# Shaping a minibinder against RimI

A proline juts from a loop of Bacillus RimI, the ribosomal protein S18 acetylase, offering a nonpolar ring right beside a charged aspartate. The starting design, a 63-residue minibinder, gathers two helices around this ring and extends its tail toward the target's strands. All structures and binding outcomes here are computed, not measured.

Target sequence: MIRKLSPSSIEEATKILEVQIPAYKIEAQYLENNSIPRLYDTITDIQNCNEVFYGYFIDDTLAGFISFLNEDDVVDIHRLVVSPTYFHRGIATALLQHLFQLHEETTNYIVQTGKKNAPAISLYKKYNFIETKEIPLPDGLVLVQLTKLK

Starting binder: MSEPKRQFEARLARIYQLLLERYERRFRAANGGELSPEDRREIERLASRDLRFYARVLRRAFN

Backbone model:
């Protein structure tokens, strides 16, 4: 069901990208934003990113994954990605809940997303994340940081 | 090079030009309109620093 992935493995990095790229193609179309960097990640980029990955499997198929960096008592969520084939099955919720089970209750979490990404923001707020910072970019794009404390 | 990568690099280039323009305005306002070679180096240093920050947050933002 949910298990730790080995991003250094070519086989597992390939599975990660097979989920990641189609998911971001859908997001790019929805947001009319084709400059999403995760669309051009390579196997080497996954192998070298130093993030911890957990995958949601349906049988032998990777249906979604979450990645994060862990520094002291702060978990920095870097990716939460679900295959378009498996949308609307609660996979993102399950991955996020699994992340909380891996850490002490005193752990703080942060995540960044686009301010226009209402579905992601709504999901994070359901799990007691709050918007703590806006990051306006010079070209008009606005990113938000959400934080879950204690 | 893939189309999304070209578009991302073009976005970073546009952001860099906007940063240069903003820092140039600040320096000209402070210096009576002219920029010394030292001012130009500092403008480029500040714009590059800010670009690195924005590139980093953009690479992870679409979650």
């Amino acid at each position: 069901m949910i298990r730790k992935l080995s991003p250094s493995s070519i086989e597992e990095a390939t599975k990660i990208l097979e989920v990641q790229i189609p998911a971001y193609k859908i997001e790019a179309q929805y947001l009319e934003n084709n400059s999403i960097p995760r669309l051009y990640d390579t196997i080497t980029d996954i192998q070298n990113c130093n993030e911890v990955f957990y995958g949601y499997f349906i049988d032998d198929t990777l249906a979604g994954f979450i990645s994060f960096l862990n520094e002291d008592d702060v978990v920095d969520i870097h990716r939460l990605v679900v295959s378009p084939t498996y949308f609307h099955r609660g996979i993102a919720t399950a991955l996020l809940q699994h992340l909380f089970q891996l850490h002490e209750e005193t752990t703080n979490y942060i995540v960044q997303t686009g301010k226009k990404n209402a579905p992601a923001i709504s999901l994070y707020k359901k799990y007691n994340f709050i918007e703590t910072k806006e990051i306006p970019l010079p070209d008009g794009l606005v990113l938000v940081q959400l934080t879950k404390l204690k | 090079m893939s189309e999304p990568k070209r578009q991302f690099e073009a976005r970073l280039a546009r952001i860099y030009q906007l940063l240069l323009e903003r820092y140039e305005r600040r320096f000209r306002a402070a210096n009576g309109g002219e920029l010394s070679p030292e001012d130009r180096r500092e403008i480029e240093r500040l714009a590059s620093r800010d670009l690195r920050f924005y590139a980093r947050v953009l690479r992870r933002a679409f979650n």

Each variant edits the current lead, initially the starting binder, and is compared with it.

## The tail and the neighboring helices

What happens when A61T puts a branched side chain in the binder's tail?

Prediction: The variant comes out behind. Threonine still touches target L143 and adds T113, but the backbone hydrogen bond to target G114 disappears, as does binder N63's bond to target T113. The extra bulk may displace the tail's backbone.

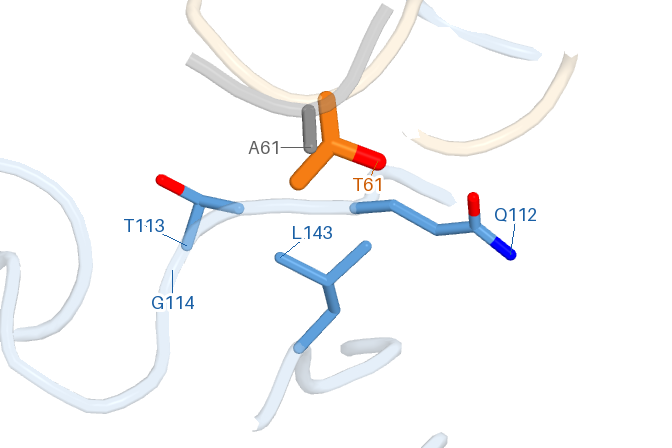
A61T, with the old side chain gray, the new one orange, and target Q112, T113, G114 and L143 blue. The close-ups each come from a single predicted structure, whose polar contacts are dashed; the text goes by what most predictions agree on, which may be fewer bonds.

How do Q7T, R59A and R60L fare together?

Prediction: They fall far behind, with no reliable placement on the target. In the current lead, R60 on helix 2 forms a salt bridge with target D76 and a hydrogen bond to the backbone of target I77. Leucine can do neither, though the other edits may also contribute.

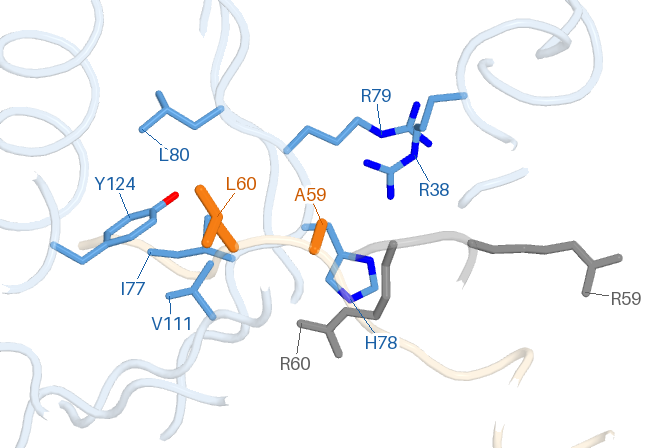
R60L and R59A overlaid on the earlier pose, near target R38, I77 and H78.

What follows from K5L in helix 1 with F62Y and N63D in the tail?

Prediction: This variant also trails by a wide margin, and its position is uncertain. The original K5 lies against target Y40, binder F62 against target Y24 and I36, and binder N63 against target R79. No single edit can be blamed.

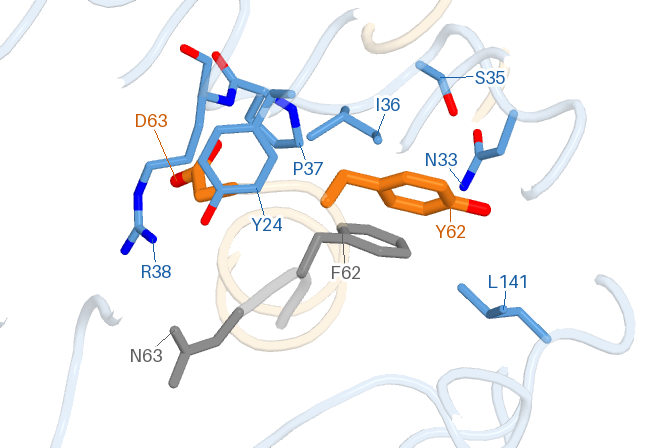
N63D and F62Y overlaid on the earlier pose, near target Y24, I36 and R38.

Does I15L, a swap between isomers in helix 1, matter?

Prediction: It comes out behind. Both side chains rest on target P138 and D139, and the backbone of binder N63 even gains a hydrogen bond to target Y124. The contacts do not explain the setback.

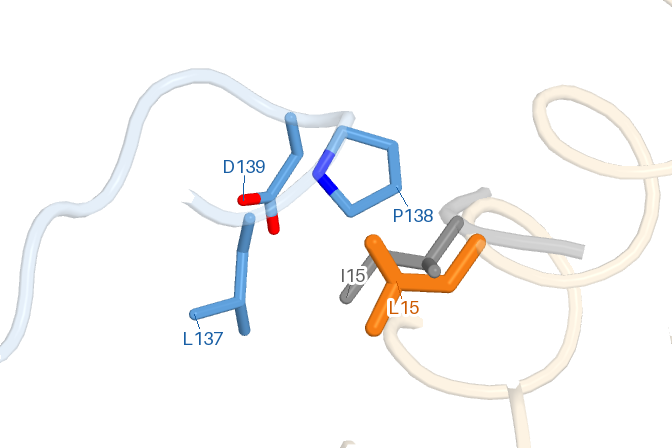
I15L beside target L137, P138 and D139.

Where do F8T, R11S and R60Y leave the design?

Prediction: Far behind, without a trustworthy pose. Binder F8 normally covers target S35, P37 and Y40, while binder R11 and R60 pair with target D139 and D76, respectively. Giving up that packing and both charges at once plausibly removes too much support.

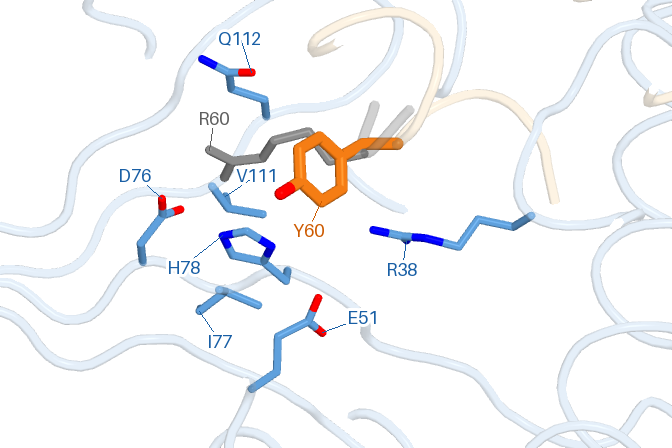
R60Y overlaid on the earlier pose, near target D76, I77 and Q112.

What about K5E, Q7H and R60S?

Prediction: The combination lands far behind, and the binder cannot be placed with confidence. Serine is short and neutral, so it cannot replace the salt bridge to target D76. Suspicion of position 60 grows, although this variant does not isolate it.

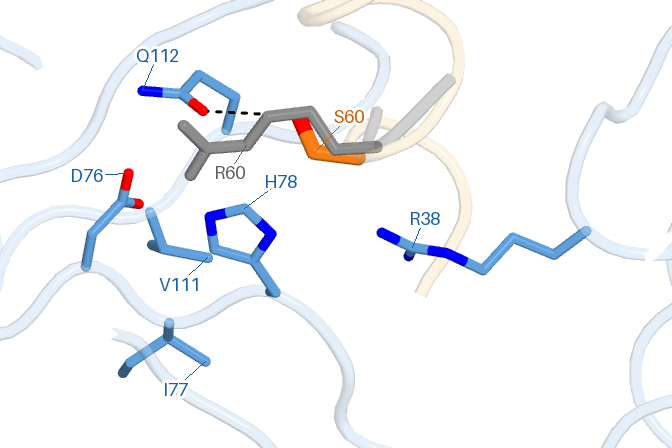
R60S with target D76, I77, H78 and Q112.

## Helix 1 and the tail

How does the binder respond to P4A, K5E and I15L?

Prediction: It comes out behind. Position 4 still meets target L39, position 5 target Y40, and position 15 target P138 and D139, but binder R60 loses its bond to the backbone of target I77. I15L is unfavorable alone and may account for some of the decline.

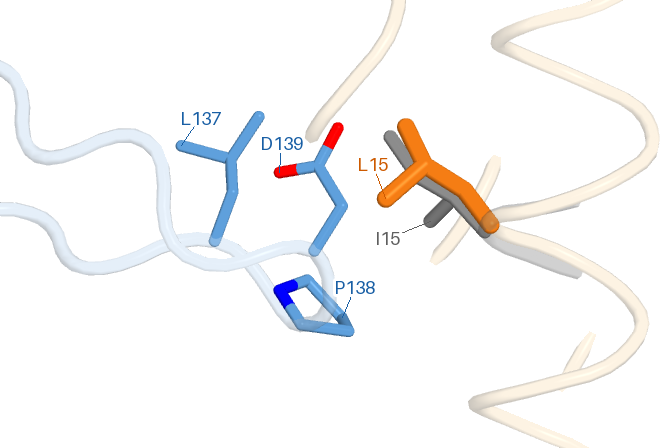
I15L in this variant, beside target L137, P138 and D139.

What is the effect of pairing R11Y with A61G?

Prediction: The pair comes out ahead, and both edits enter the current lead. Binder R11 has hydrogen bonds to target N33 and S35 and a salt bridge to D139; tyrosine instead hydrogen-bonds to N33 and D139 while lying against S35 and D139. Its ring and hydroxyl seem well suited to spanning these loops.

Glycine exchanges alanine's contacts with target G114 and L143 for a backbone hydrogen bond to target Q112. Binder Y54 and V57 also gain hydrogen bonds, to target P136 and Q112, respectively. The credit cannot be divided between the edits.

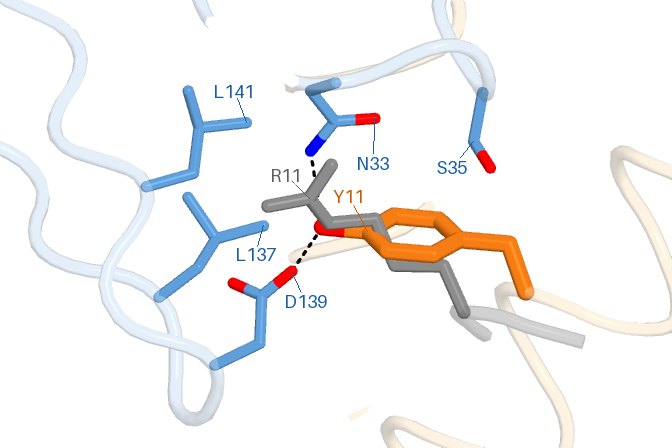
R11Y among target N33, S35 and D139.

How do Q7H, F8L and N63D compare with this lead?

Prediction: They move ahead, and all three are carried forward. Position 7, by now hydrogen-bonded to target Y40, switches to packing against it, while binder L8 only grazes target P37. Binder D63 keeps the asparagine's latest hydrogen bonds, to target L80, Q112 and Y124, adds one to T113, and settles against R79 and L80.

A carboxylate may suit the backbone and hydroxyl donors here, but its contribution is not isolated. Q7H and N63D both appear in earlier losing variants, so a group's result need not apply to each member.

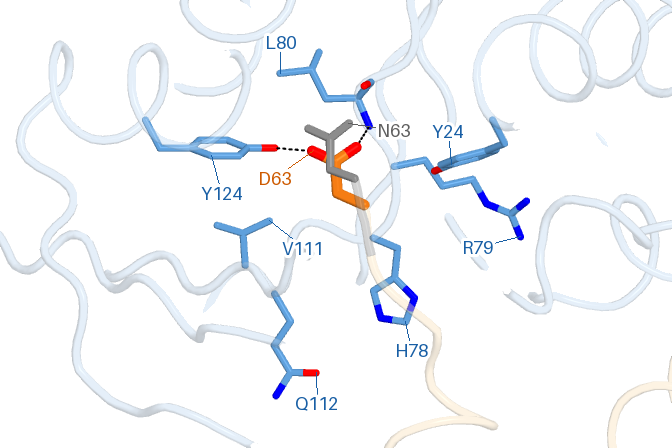
N63D among target R79, L80, Q112 and Y124.

What happens with the smaller side chains of L8A and Y11T?

Prediction: The variant drops far behind and has no dependable pose. Binder L8 has little contact to lose, which makes Y11T the likelier cause: threonine is probably too short to link target N33 and D139.

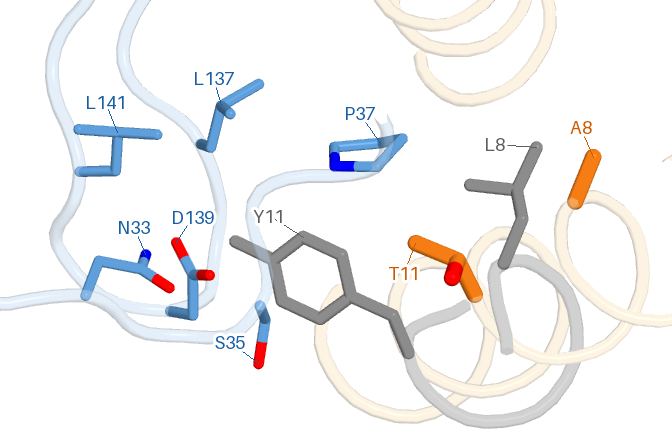
Y11T and L8A with target N33, S35, P37 and D139.

What does D63L do at the binder's last residue?

Prediction: It puts the design behind. The hydrogen bonds to target L80, Q112, T113 and Y124 vanish, and leucine merely brushes target R38. Binder R60 also loses contacts with target R38, I77 and H78. A nonpolar side chain apparently cannot hold the tail in this polar site.

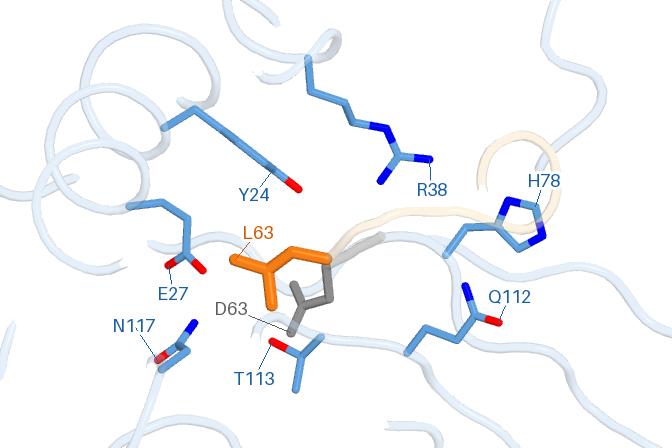
D63L with target R38, H78, Q112 and T113.

## The helices along the target's loops and strands

How do P4L, L18M and L58M fare as a set?

Prediction: They finish far behind, with the binder's placement unresolved. In the current lead, P4 touches target Y40, T42 and D45, while binder L18 and L58 meet the target's L137–D139 stretch. All the replacements are nonpolar, so shape or flexibility may matter, but the responsible edit is unknown.

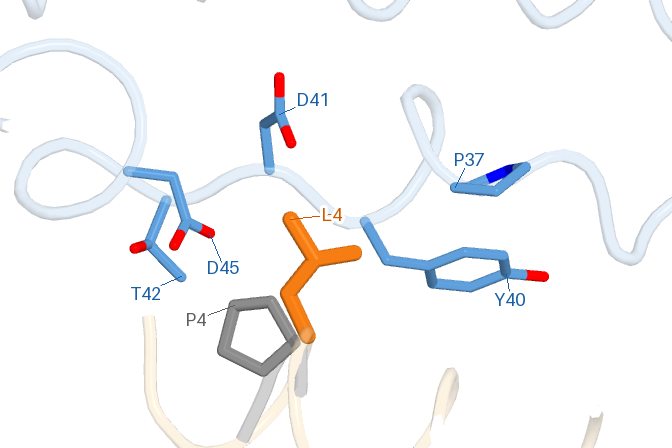
P4L overlaid on the earlier pose, near target Y40, T42 and D45.

What does Y11N do on its own?

Prediction: It sends the variant far behind, and no convincing pose emerges. Asparagine can form hydrogen bonds but probably cannot span target N33 and D139. Reach fits every variant at this position: arginine and tyrosine make the link, while serine, threonine and asparagine occur only in large setbacks.

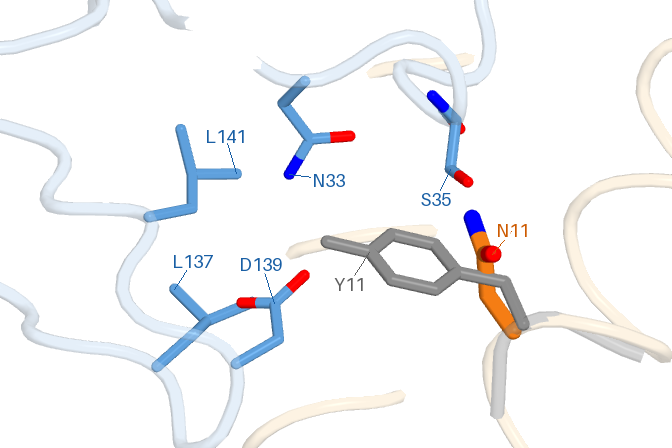
Y11N overlaid on the earlier pose, near target N33, S35 and D139.

Where do L8G, I15V and F53W place the design?

Prediction: It comes out far behind, lacking a credible arrangement on the target. Glycine may loosen helix 1, valine offers less surface to target P138, and tryptophan may crowd target I135, where phenylalanine rests. These possibilities cannot be separated.

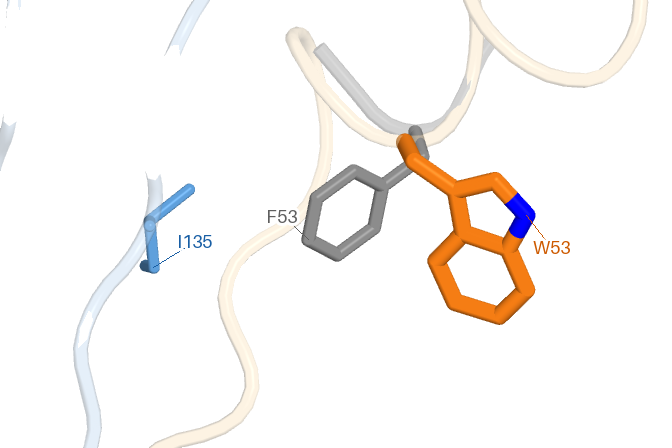
F53W overlaid on the earlier pose, beside target I135.

What comes of P4S, near the start of helix 1?

Prediction: The variant comes out ahead and becomes the current lead. Proline only packs against target Y40, T42 and D45. Serine keeps the Y40 contact and hydrogen-bonds to D45, so the gain likely comes from offering that carboxylate a donor, which proline lacks.

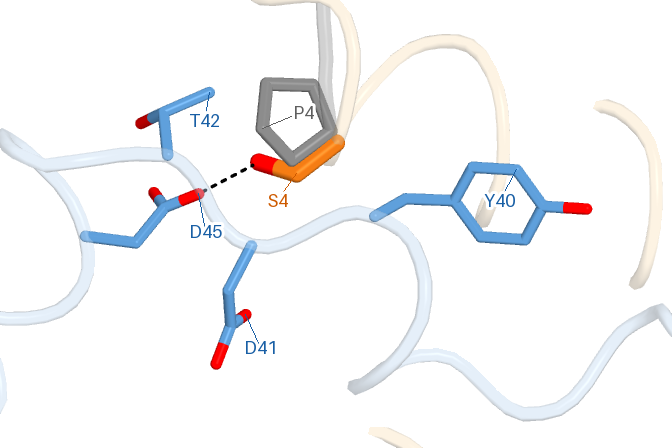
P4S beside target Y40, T42 and D45.

How does I15R fare, placing a positive charge near target D139?

Prediction: It falls far behind, with no reliable pose. Isoleucine sits against target P138 as well as D139, and a long, charged chain probably fits that surface poorly. A nearby acid does not guarantee a useful salt bridge.

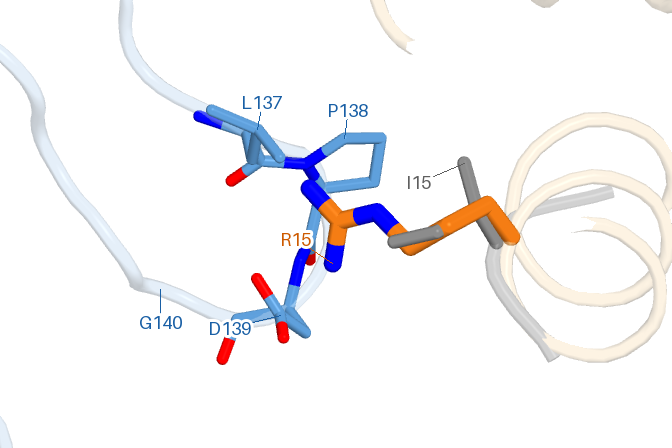
I15R overlaid on the earlier pose, near target P138, D139 and G140.

What does R60A do by itself?

Prediction: The variant ends up far behind. The salt bridge to target D76 and the packing on Q112 are gone, and the binder shifts, leaving alanine in faint contact with target L80 and V82. Binder S4 loses its bond to target D45, and binder F62 its contacts with target L31 and R38. The arginine appears to position the whole binder.

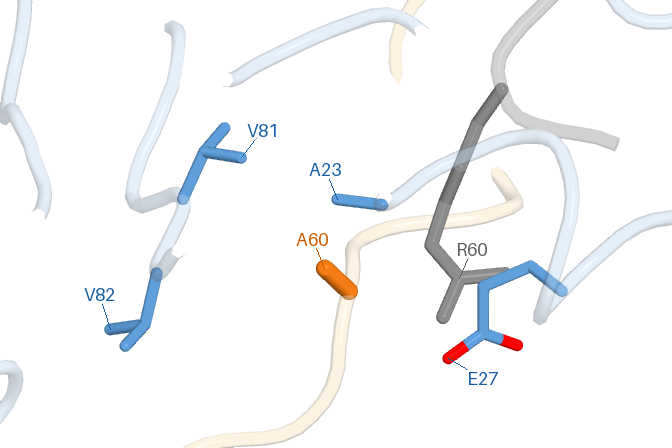
R60A, with the old binder overlaid on the new pose, near target A23, E27, V81 and V82.

## The whole interface

The best design carries P4S, Q7H, F8L, R11Y, A61G and N63D. It comes out far ahead of the start in the prediction, with a confidently modelled interface.

Final binder: MSESKRHLEAYLARIYQLLLERYERRFRAANGGELSPEDRREIERLASRDLRFYARVLRRGFD

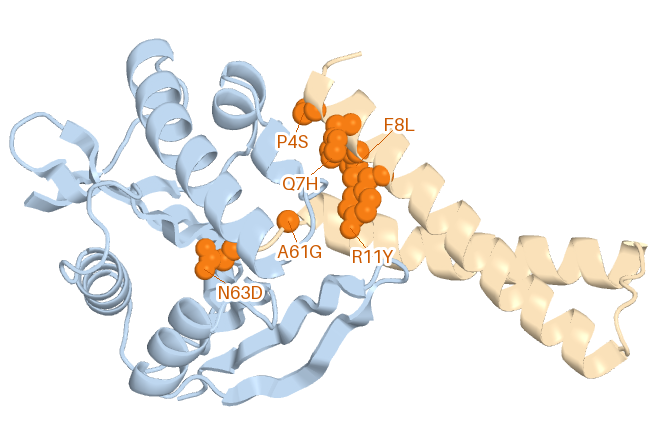
The final complex, with the target pale blue, the binder pale orange, and side chains that differ from the start as orange spheres.

The predictions favor polar anchors around a nonpolar patch. Single edits support arginine at binder position 60 for target D76, a long hydrogen-bonding tyrosine at 11 for target N33 and D139, a small donor such as serine at 4 for target D45, and aspartate over leucine at 63 for target L80 and Y124.

Isoleucine is preferred at binder position 15, where it joins binder L18, L19, F53, Y54, V57 and L58 around the target's I135–P138 stretch. Binder F62 nestles among target L31, I36, L141 and L143. Apart from position 15, these packing roles rest on modelled contacts rather than isolated edits, and binder H7, L8 and G61 are favored only in combination.

The predictions argue against replacing the arginine at binder position 60, shortening 11, putting leucine or arginine at 15, placing threonine at 61, or ending the tail with leucine.